Antibody Fv variants against a Bacillaceae DUF1033 family protein

A loop glutamate stood out in this site on a DUF1033 family protein from Bacillaceae. In the starting antibody Fv, both variable domains, VH and VL, closed around it, touching its side chain and hydrogen bonding to its backbone. All structures and binding effects described here were computed, and none was measured.

Target sequence: MESNWKVVKTKSDAEPWWFFENWERDIVEEWTFDNDVEAIEKYKEQIHHHRSLYPNMKAKHIHSIAFWNPEEIEFCEACDDDLQLFIGLILFKDGKPAEHLPSNELTEDLRDYITNQ

Starting design: VH: EVQLLESGGGLVQPGGSLRLSCAASGFTFDEYSMSWVRQAPGKGLEWVSSISGRATWIYYADSVKGRFTISRDNSKNTLYLQMNSLRAEDTAVYYCAREAESSPSKLYEESVWGQGTTVTVSS VL: QAVLTQPASLSASPGASASLTCTLRSGISVDDYVVYWYQQKPGSPPQYLLRYLSDSRKQQGSGVPSRFSGSKDASANAGILLISGLQSEDEADYYCMIIYYMDSVFGGGTKLTVL

Predicted structure:
């Protein structure tokens, strides 16, 4: 069973799960796969990599994760305030955030993060 | 300033085809996602399709999937909607819209809409 | 079930306030979405007004008067557009929109009458 899978990395002053209009401008890297195994492997790889680089992580749904360093902020003149910068990771299936992931250690770990808010 | 001008509307029979165009000016076209939104006579707004700046992310409403194709030519600053297998319920004013900025903090904070082009599907 | 529901009409007096609601269907929470608002006057294309995620994450459209504001009522599962100090030119159709699962979804619209 072949599907179009993507792992997407964003850099933004908002968490990746909001999908504001024109959110695609925030994409800094993306990977495309024709199967779930390679896509989930890349997603797990990227999660583990960014966990080692950033002190903070939050997941909303299994398919969307934010990482940040509290010191990485950007002044927003329109807001007259500093805004937190985020690295986002998103798992896509067929052009939409992946709702149904296979049960595995990664899925269980992500579910634990979501419930511990 | 930012301007969007739709064209290509007209009267067409059911089962027919039309291609709508939207000429864009006043902004860096390839940096913005674009949308088509329609409004049937006396009805509300219905989103039809969206396409990202580099045309690598494309979305369709269920009501038009398989019949309509959104595309863009960034060298001509033009957005297109190819409409095939037209039905009476596709009768509407079709608006071209530039999507708002992706971040709440950026200065490009509003969507911009064209004046619309009318499509009438009738025998 | 429609994703977004708006009352078909609302009337209010000049100088009063109007509170326009945009209710999300059961099973999806307004807290998870940015609510966008548009104004449309007869014979004109829609005009963007504002978007609201939270008090710290919101944006007012260029040239939109400060008497227009957005909020949410989580207990009603609704986005709110508040128009205070109503003026006759505020008489228009108002649409809410969310990006639901990568699809833009509009509410049915509310016709605001200023009497």
């Amino acid at each position: 069973m072949e599907s179009n899978w993507k792992v997407v990395k964003t850099k933004s002053d908002a968490e990746p799960w909001w999908f504001f209009e024109n959110w695609e401008r925030d994409i800094v890297e993306e990977w495309t796969f024709d199967n779930d195994v390679e896509a989930i492997e890349k997603y797990k790889e990227q999660i583990h990599h960014h966990r080692s680089l950033y002190p903070n992580m939050k997941a909303k749904h299994i398919h969307s994760i934010a990482f940040w360093n509290p010191e990485e902020i950007e002044f927003c003149e329109a807001c007259d305030d500093d805004l937190q910068l985020f690295i986002g990771l998103i798992l896509f299936k067929d052009g939409k955030p992946a709702e149904h992931l296979p049960s595995n250690e990664l899925t269980e770990d992500l579910r634990d993060y979501i419930t511990n808010q | 300033e930012v301007q969007l001008l739709e064209s290509g509307g007209g009267l067409v029979q059911p089962g027919g085809s039309l291609r709508l165009s939207c000429a864009a000016s006043g902004f860096t076209f390839d940096e913005y996602s674009m949308s088509w939104v329609r409004q049937a006579p006396g009805k509300g707004l219905e989103w039809v399709s969206s396409i990202s700046g580099r045309a690598t992310w494309i979305y369709y409403a269920d009501s038009v999937k398989g019949r309509f194709t959104i595309s863009r030519d960034n060298s001509k600053n033009t957005l297109y909607l190819q409409m095939n297998s037209l039905r009476a319920e596709d009768t509407a004013v079709y608006y071209c819209a530039r999507e708002a900025e992706s971040s709440p903090s950026k200065l490009y904070e509003e969507s911009v809409w064209g004046q619309g082009t009318t499509v009438t599907v009738s025998s | 079930q429609a994703v977004l529901t708006q009352p078909a009409s609302l009337s209010a007096s000049p100088g009063a306030s109007a509170s326009l609601t945009c209710t999300l269907r059961s099973g999806i929470s307004v807290d998870d979405y940015v609510v966008y608002w548009y104004q449309q006057k007869p014979g004109s294309p829609p005009q963007y007004l504002l978007r609201y995620l939270s008090d710290s994450r919101k944006q007012q459209g260029s040239g939109v008067p400060s008497r227009f504001s957005g909020s949410k009522d989580a207990s009603a599962n609704a986005g709110i557009l508040l128009i205070s100090g109503l003026q006759s030119e505020d008489e228009a159709d108002y649409y809410c929109m969310i990006i639901y699962y990568m699809d833009s979804v509009f509410g049915g619209g509310t016709k605001l009458t200023v009497l």

Numbering is sequential along each chain, not by an antibody scheme, and antibody residues are marked VH or VL. The glutamate was target Glu21. Beside it, target Trp18, Phe19 and Phe20 faced VL, while target Asn22, Glu24 and Arg25 made polar contacts with VH.

Mutant 1. VL Arg57Tyr ranked about level with the starting design and was not kept. The CDR-L2 arginine had formed a salt bridge with target Glu15, whereas tyrosine found no lasting partner. That charge pair therefore seemed dispensable.

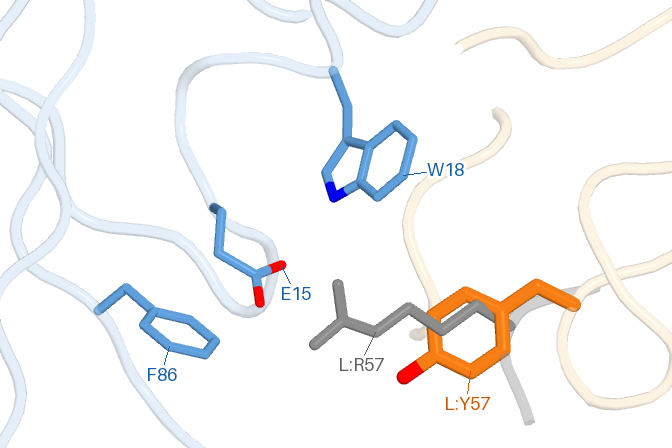
VL Arg57Tyr, with the old side chain in gray, the new one in orange, and target Glu15, Trp18 and Phe86 in blue. Here and below, any dashes link polar atoms that lie close in one sampled model; the text goes by what most predictions agree on, which may be fewer bonds.

Mutant 2. VH Ser33Leu + VH Pro104Trp left predicted affinity essentially unchanged, and the starting design stayed. In CDR-H1, leucine kept the backbone hydrogen bond and packing with target Asn22 but lost serine's side-chain bonds to target Asn22 and Glu24. In CDR-H3, proline had only grazed target Asp13, while tryptophan made a backbone hydrogen bond to it and lay against both it and target Phe20. Gains and losses may have cancelled, or neither mattered much.

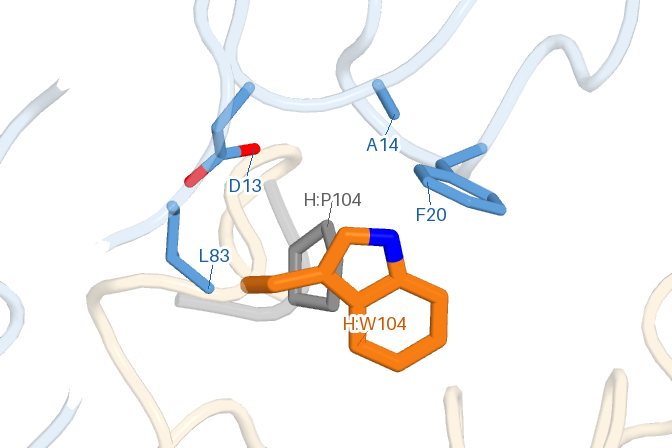
VH Pro104Trp with target Asp13, Ala14, Phe20 and Leu83.

Mutant 3. VH Ser33Asn made no clear difference to predicted binding and was set aside. Asparagine preserved most of serine's contacts, including the hydrogen bond to target Glu24, but not the side-chain bond to target Asn22. The position apparently tolerated a somewhat larger polar residue.

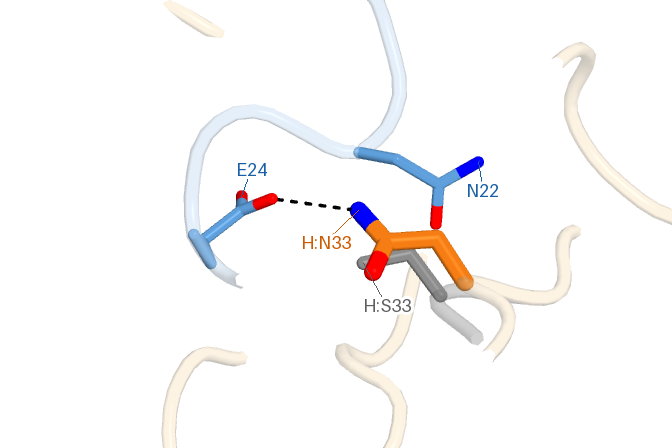
VH Ser33Asn with target Asn22 and Glu24.

Mutant 4. VH Tyr32Phe was predicted to improve binding and became the best design so far. Either ring in CDR-H1 only brushed target Asn22 and Arg25, so direct contacts did not explain the benefit of removing the hydroxyl. Neighbouring VH Glu31 gained packing against target Arg25, which could reflect a small shift of the loop.

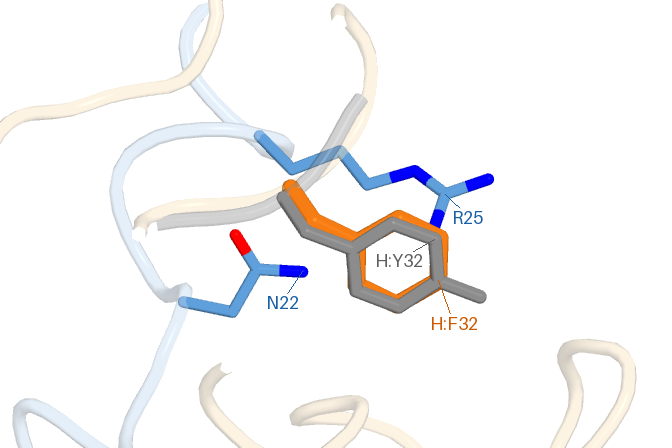
VH Tyr32Phe with target Asn22 and Arg25.

Mutant 5. VH Glu31Asp ranked alongside the best design so far and was not adopted. The shorter acid retained the salt bridge and packing with target Arg25 and added a backbone hydrogen bond to target Asn22. Either length seemed sufficient to reach the arginine.

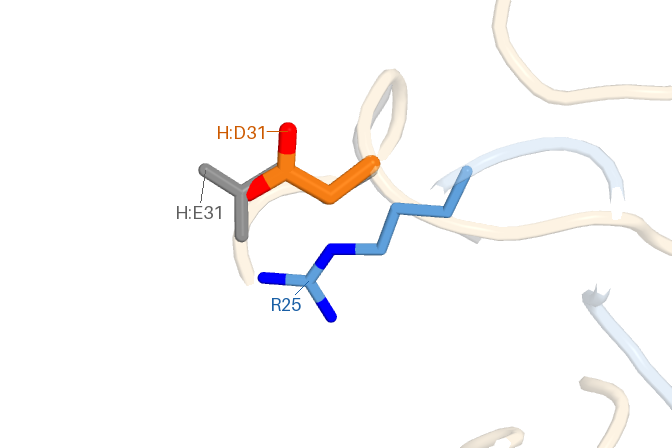
VH Glu31Asp with target Arg25.

Mutant 6. VH Trp57Gln + VL Met97Arg was expected to reduce affinity greatly and was dropped. The CDR-H2 tryptophan had covered target Lys6, Val8, Trp23, Glu24, Ile27 and Phe92 and hydrogen bonded to target Glu30. Glutamine reached only Glu24. In CDR-L3, arginine turned methionine's packing against target Glu21 into a salt bridge. Uncovering a largely hydrophobic patch was a plausible cause, though a bulky charge in the crowded centre could also have contributed.

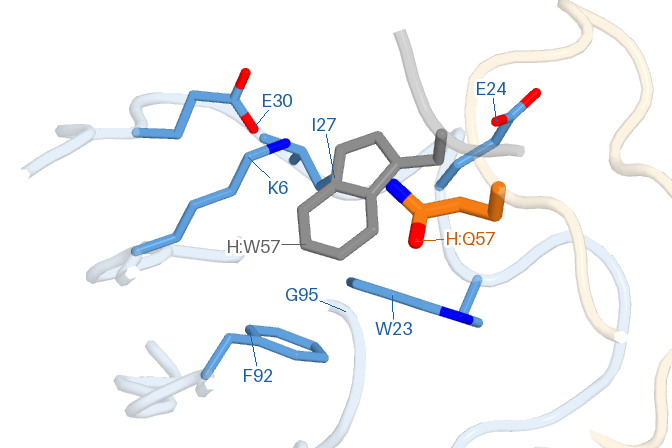
VH Trp57Gln with target Lys6, Trp23, Glu24, Ile27, Glu30 and Phe92.

Mutant 7. With VH Ser33Asn + VL Asp32Ile, predicted affinity decreased, and neither replacement was kept. Asparagine behaved as before, while isoleucine in CDR-L1 gave up a salt bridge to target Lys60 for glancing contact with that lysine and target Trp18. Since VH Ser33Asn alone had been neutral in the starting design, the lost charge pair was the likelier cause.

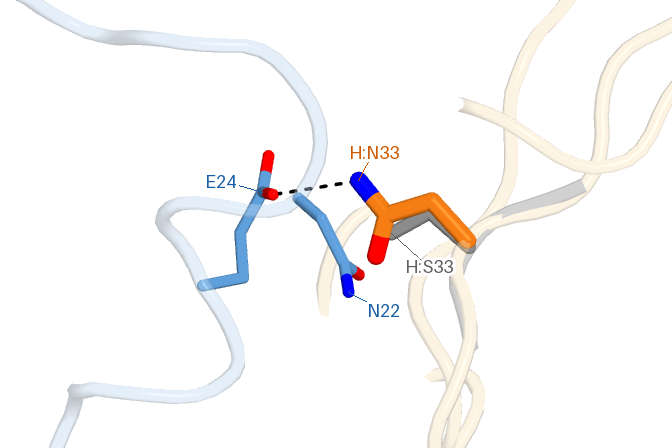
VH Ser33Asn beside target Asn22 and Glu24.

Mutant 8. VL Ile99Val + VL Met102Trp ranked far worse than the best design so far and was discarded. In CDR-L3, isoleucine had rested against target Glu21, and methionine against target Phe19, Trp23 and Pro97. The mutant could not be placed reliably on the target, leaving its contacts unknown. A rigid indole may not have fitted where flexible methionine did, but the two effects could not be separated.

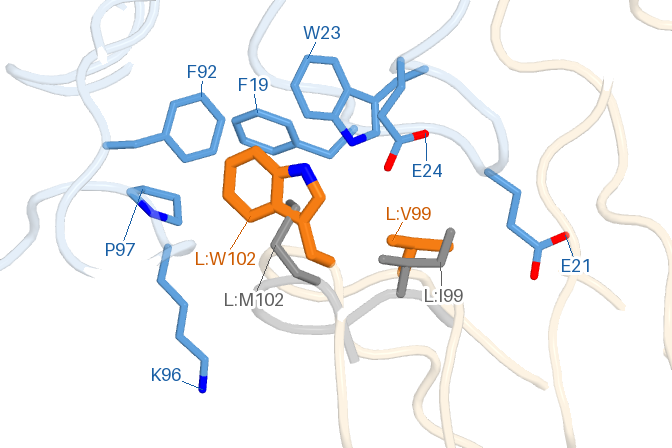
VL Ile99Val + VL Met102Trp with target Phe19, Glu21, Trp23, Phe92, Lys96 and Pro97.

Mutant 9. VL Ile99Gly was predicted to impair binding, so isoleucine stayed. Glycine made no persistent contact, and nearby VL Met97 also lost its packing against target Glu21. The isoleucine probably both filled space beside the glutamate and helped hold CDR-L3 in shape.

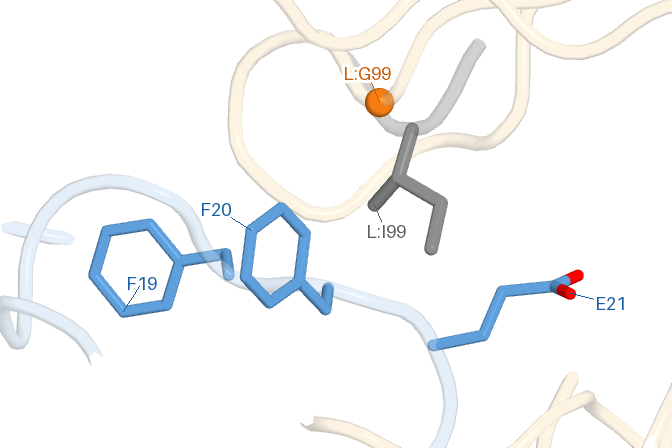
VL Ile99Gly with target Phe19, Phe20 and Glu21.

Mutant 10. VH Glu101Gly was expected to enhance affinity and joined VH Tyr32Phe in the best design so far. It removed a CDR-H3 salt bridge to target Arg25, leaving only faint contact with target Glu21 and Asn22. VH Glu31 meanwhile exchanged packing on Arg25 for a backbone hydrogen bond. These contacts offered no clear explanation. Glycine may have relaxed the loop, or shedding a negative charge may have suited this acidic site.

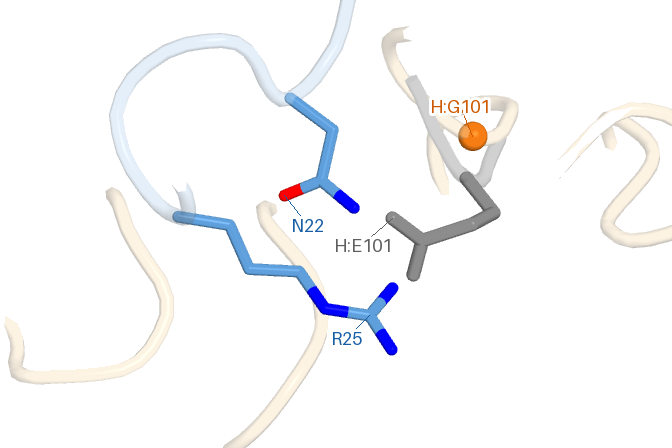
VH Glu101Gly with target Asn22 and Arg25.

Mutant 11. VH Trp57Tyr ranked worse and was not retained. Tyrosine still lay against target Lys6, Trp23, Glu24 and Ile27 and hydrogen bonded to target Glu30, but it no longer touched target Val8 or Phe92. VH Tyr59 also lost its bond to target Glu24. A single ring appeared too small to span the whole patch.

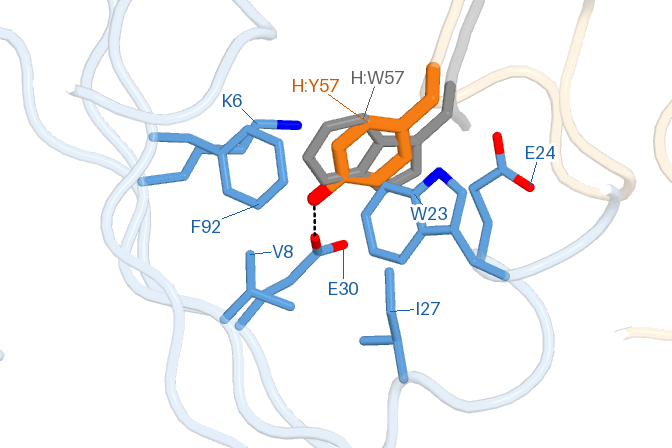
VH Trp57Tyr with target Lys6, Val8, Trp23, Glu24, Ile27, Glu30 and Phe92.

Mutant 12. VH Trp57Leu + VL Val34Leu was predicted to diminish binding and was left behind. Of tryptophan's partners, the VH leucine kept only target Trp23 and Glu24, whereas the CDR-L1 leucine met target Phe20 just as valine had. The result fitted a need for broad coverage at VH position 57, although a cost from the VL replacement was not excluded.

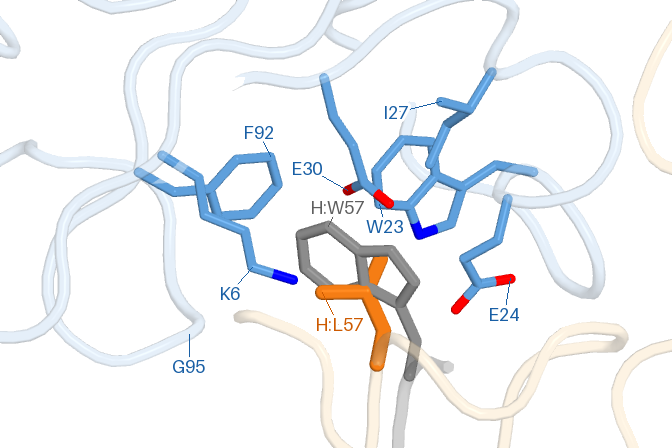
VH Trp57Leu with target Lys6, Trp23, Glu24, Ile27, Glu30 and Phe92.

Mutant 13. VL Tyr36Asp decreased predicted affinity, and tyrosine was kept. This CDR-L1 ring had pressed against target Glu21 and hydrogen bonded to its backbone. Aspartate did neither and put a negative charge near the glutamate, while the backbone bond from VH Ala100 to that residue also vanished. Repulsion and lost contact probably acted together.

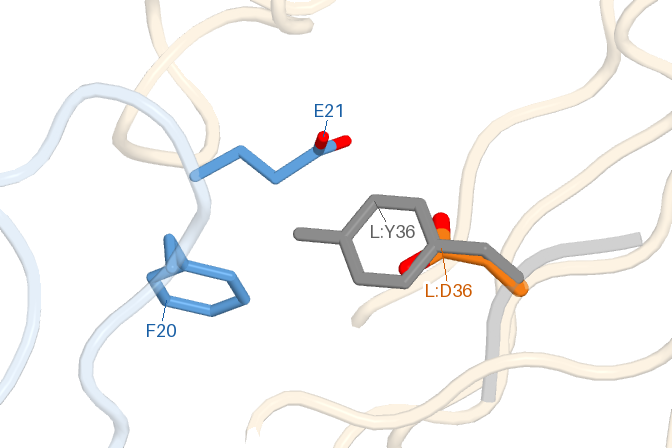
VL Tyr36Asp with target Phe20 and Glu21.

Mutant 14. VH Ser105Asp + VL Arg57His was predicted to boost binding, and both replacements were carried forward. The CDR-H3 serine had hydrogen bonded to target Asp13, whereas aspartate sat against target Cys76 and bonded to the backbone of target Glu77. Histidine traded the salt bridge with target Glu15 for a hydrogen bond to the backbone of target Asp13 and packing against target Phe20, which framework VL Arg51 now also touched. Either the new backbone bonds or fuller enclosure of the phenylalanine could have helped, but neither replacement was tested alone.

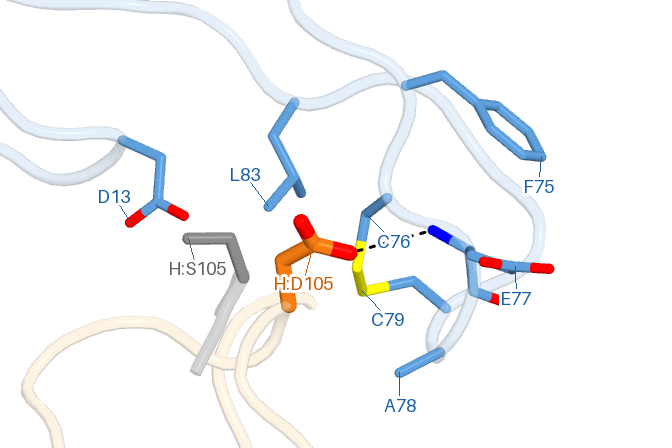
VH Ser105Asp with target Asp13, Phe75, Cys76, Glu77, Ala78, Cys79 and Leu83.

The best design overall was mutant 14, which carried VH Tyr32Phe + VH Glu101Gly + VH Ser105Asp + VL Arg57His. It ranked far better than the start, and its interface was predicted with confidence.

Final design: VH: EVQLLESGGGLVQPGGSLRLSCAASGFTFDEFSMSWVRQAPGKGLEWVSSISGRATWIYYADSVKGRFTISRDNSKNTLYLQMNSLRAEDTAVYYCAREAGSSPDKLYEESVWGQGTTVTVSS VL: QAVLTQPASLSASPGASASLTCTLRSGISVDDYVVYWYQQKPGSPPQYLLRYLSDSHKQQGSGVPSRFSGSKDASANAGILLISGLQSEDEADYYCMIIYYMDSVFGGGTKLTVL

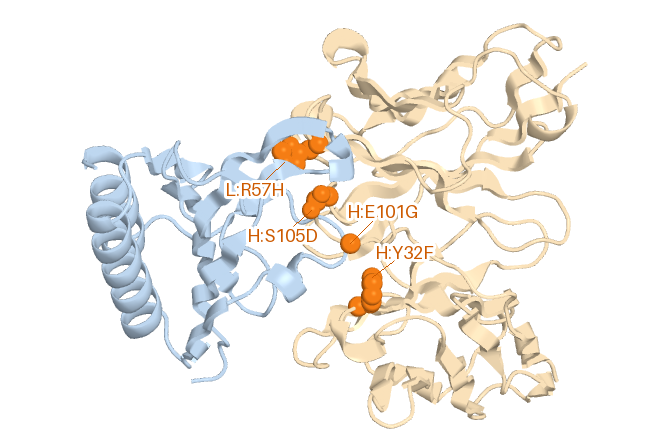
The final complex, with the target in pale blue, the antibody in pale orange, and side chains that differ from the start as orange spheres.

Overall, the predictions favored tryptophan at VH 57, spanning the target patch around Val8, Trp23, Ile27 and Phe92. Around target Glu21 they favored a hydrogen-bonding aromatic at VL 36 and a hydrophobic side chain such as isoleucine at VL 99. Less directly, they supported an acid at VL 32 facing target Lys60. They also preferred phenylalanine at VH 32, glycine at VH 101, and aspartate at VH 105 together with histidine at VL 57, while VH 31 and VH 33 tolerated the alternatives tried.

The predictions argued against shrinking VH Trp57, removing the side chain of VL Ile99, or placing an acid at VL 36. Bulkier residues in place of VL Met97 and VL Met102 remained suspect, having appeared only in paired replacements that ranked far worse. Salt bridges alone were a poor guide, since those from VH Glu101 and VL Arg57 were given up in mutants that ranked better.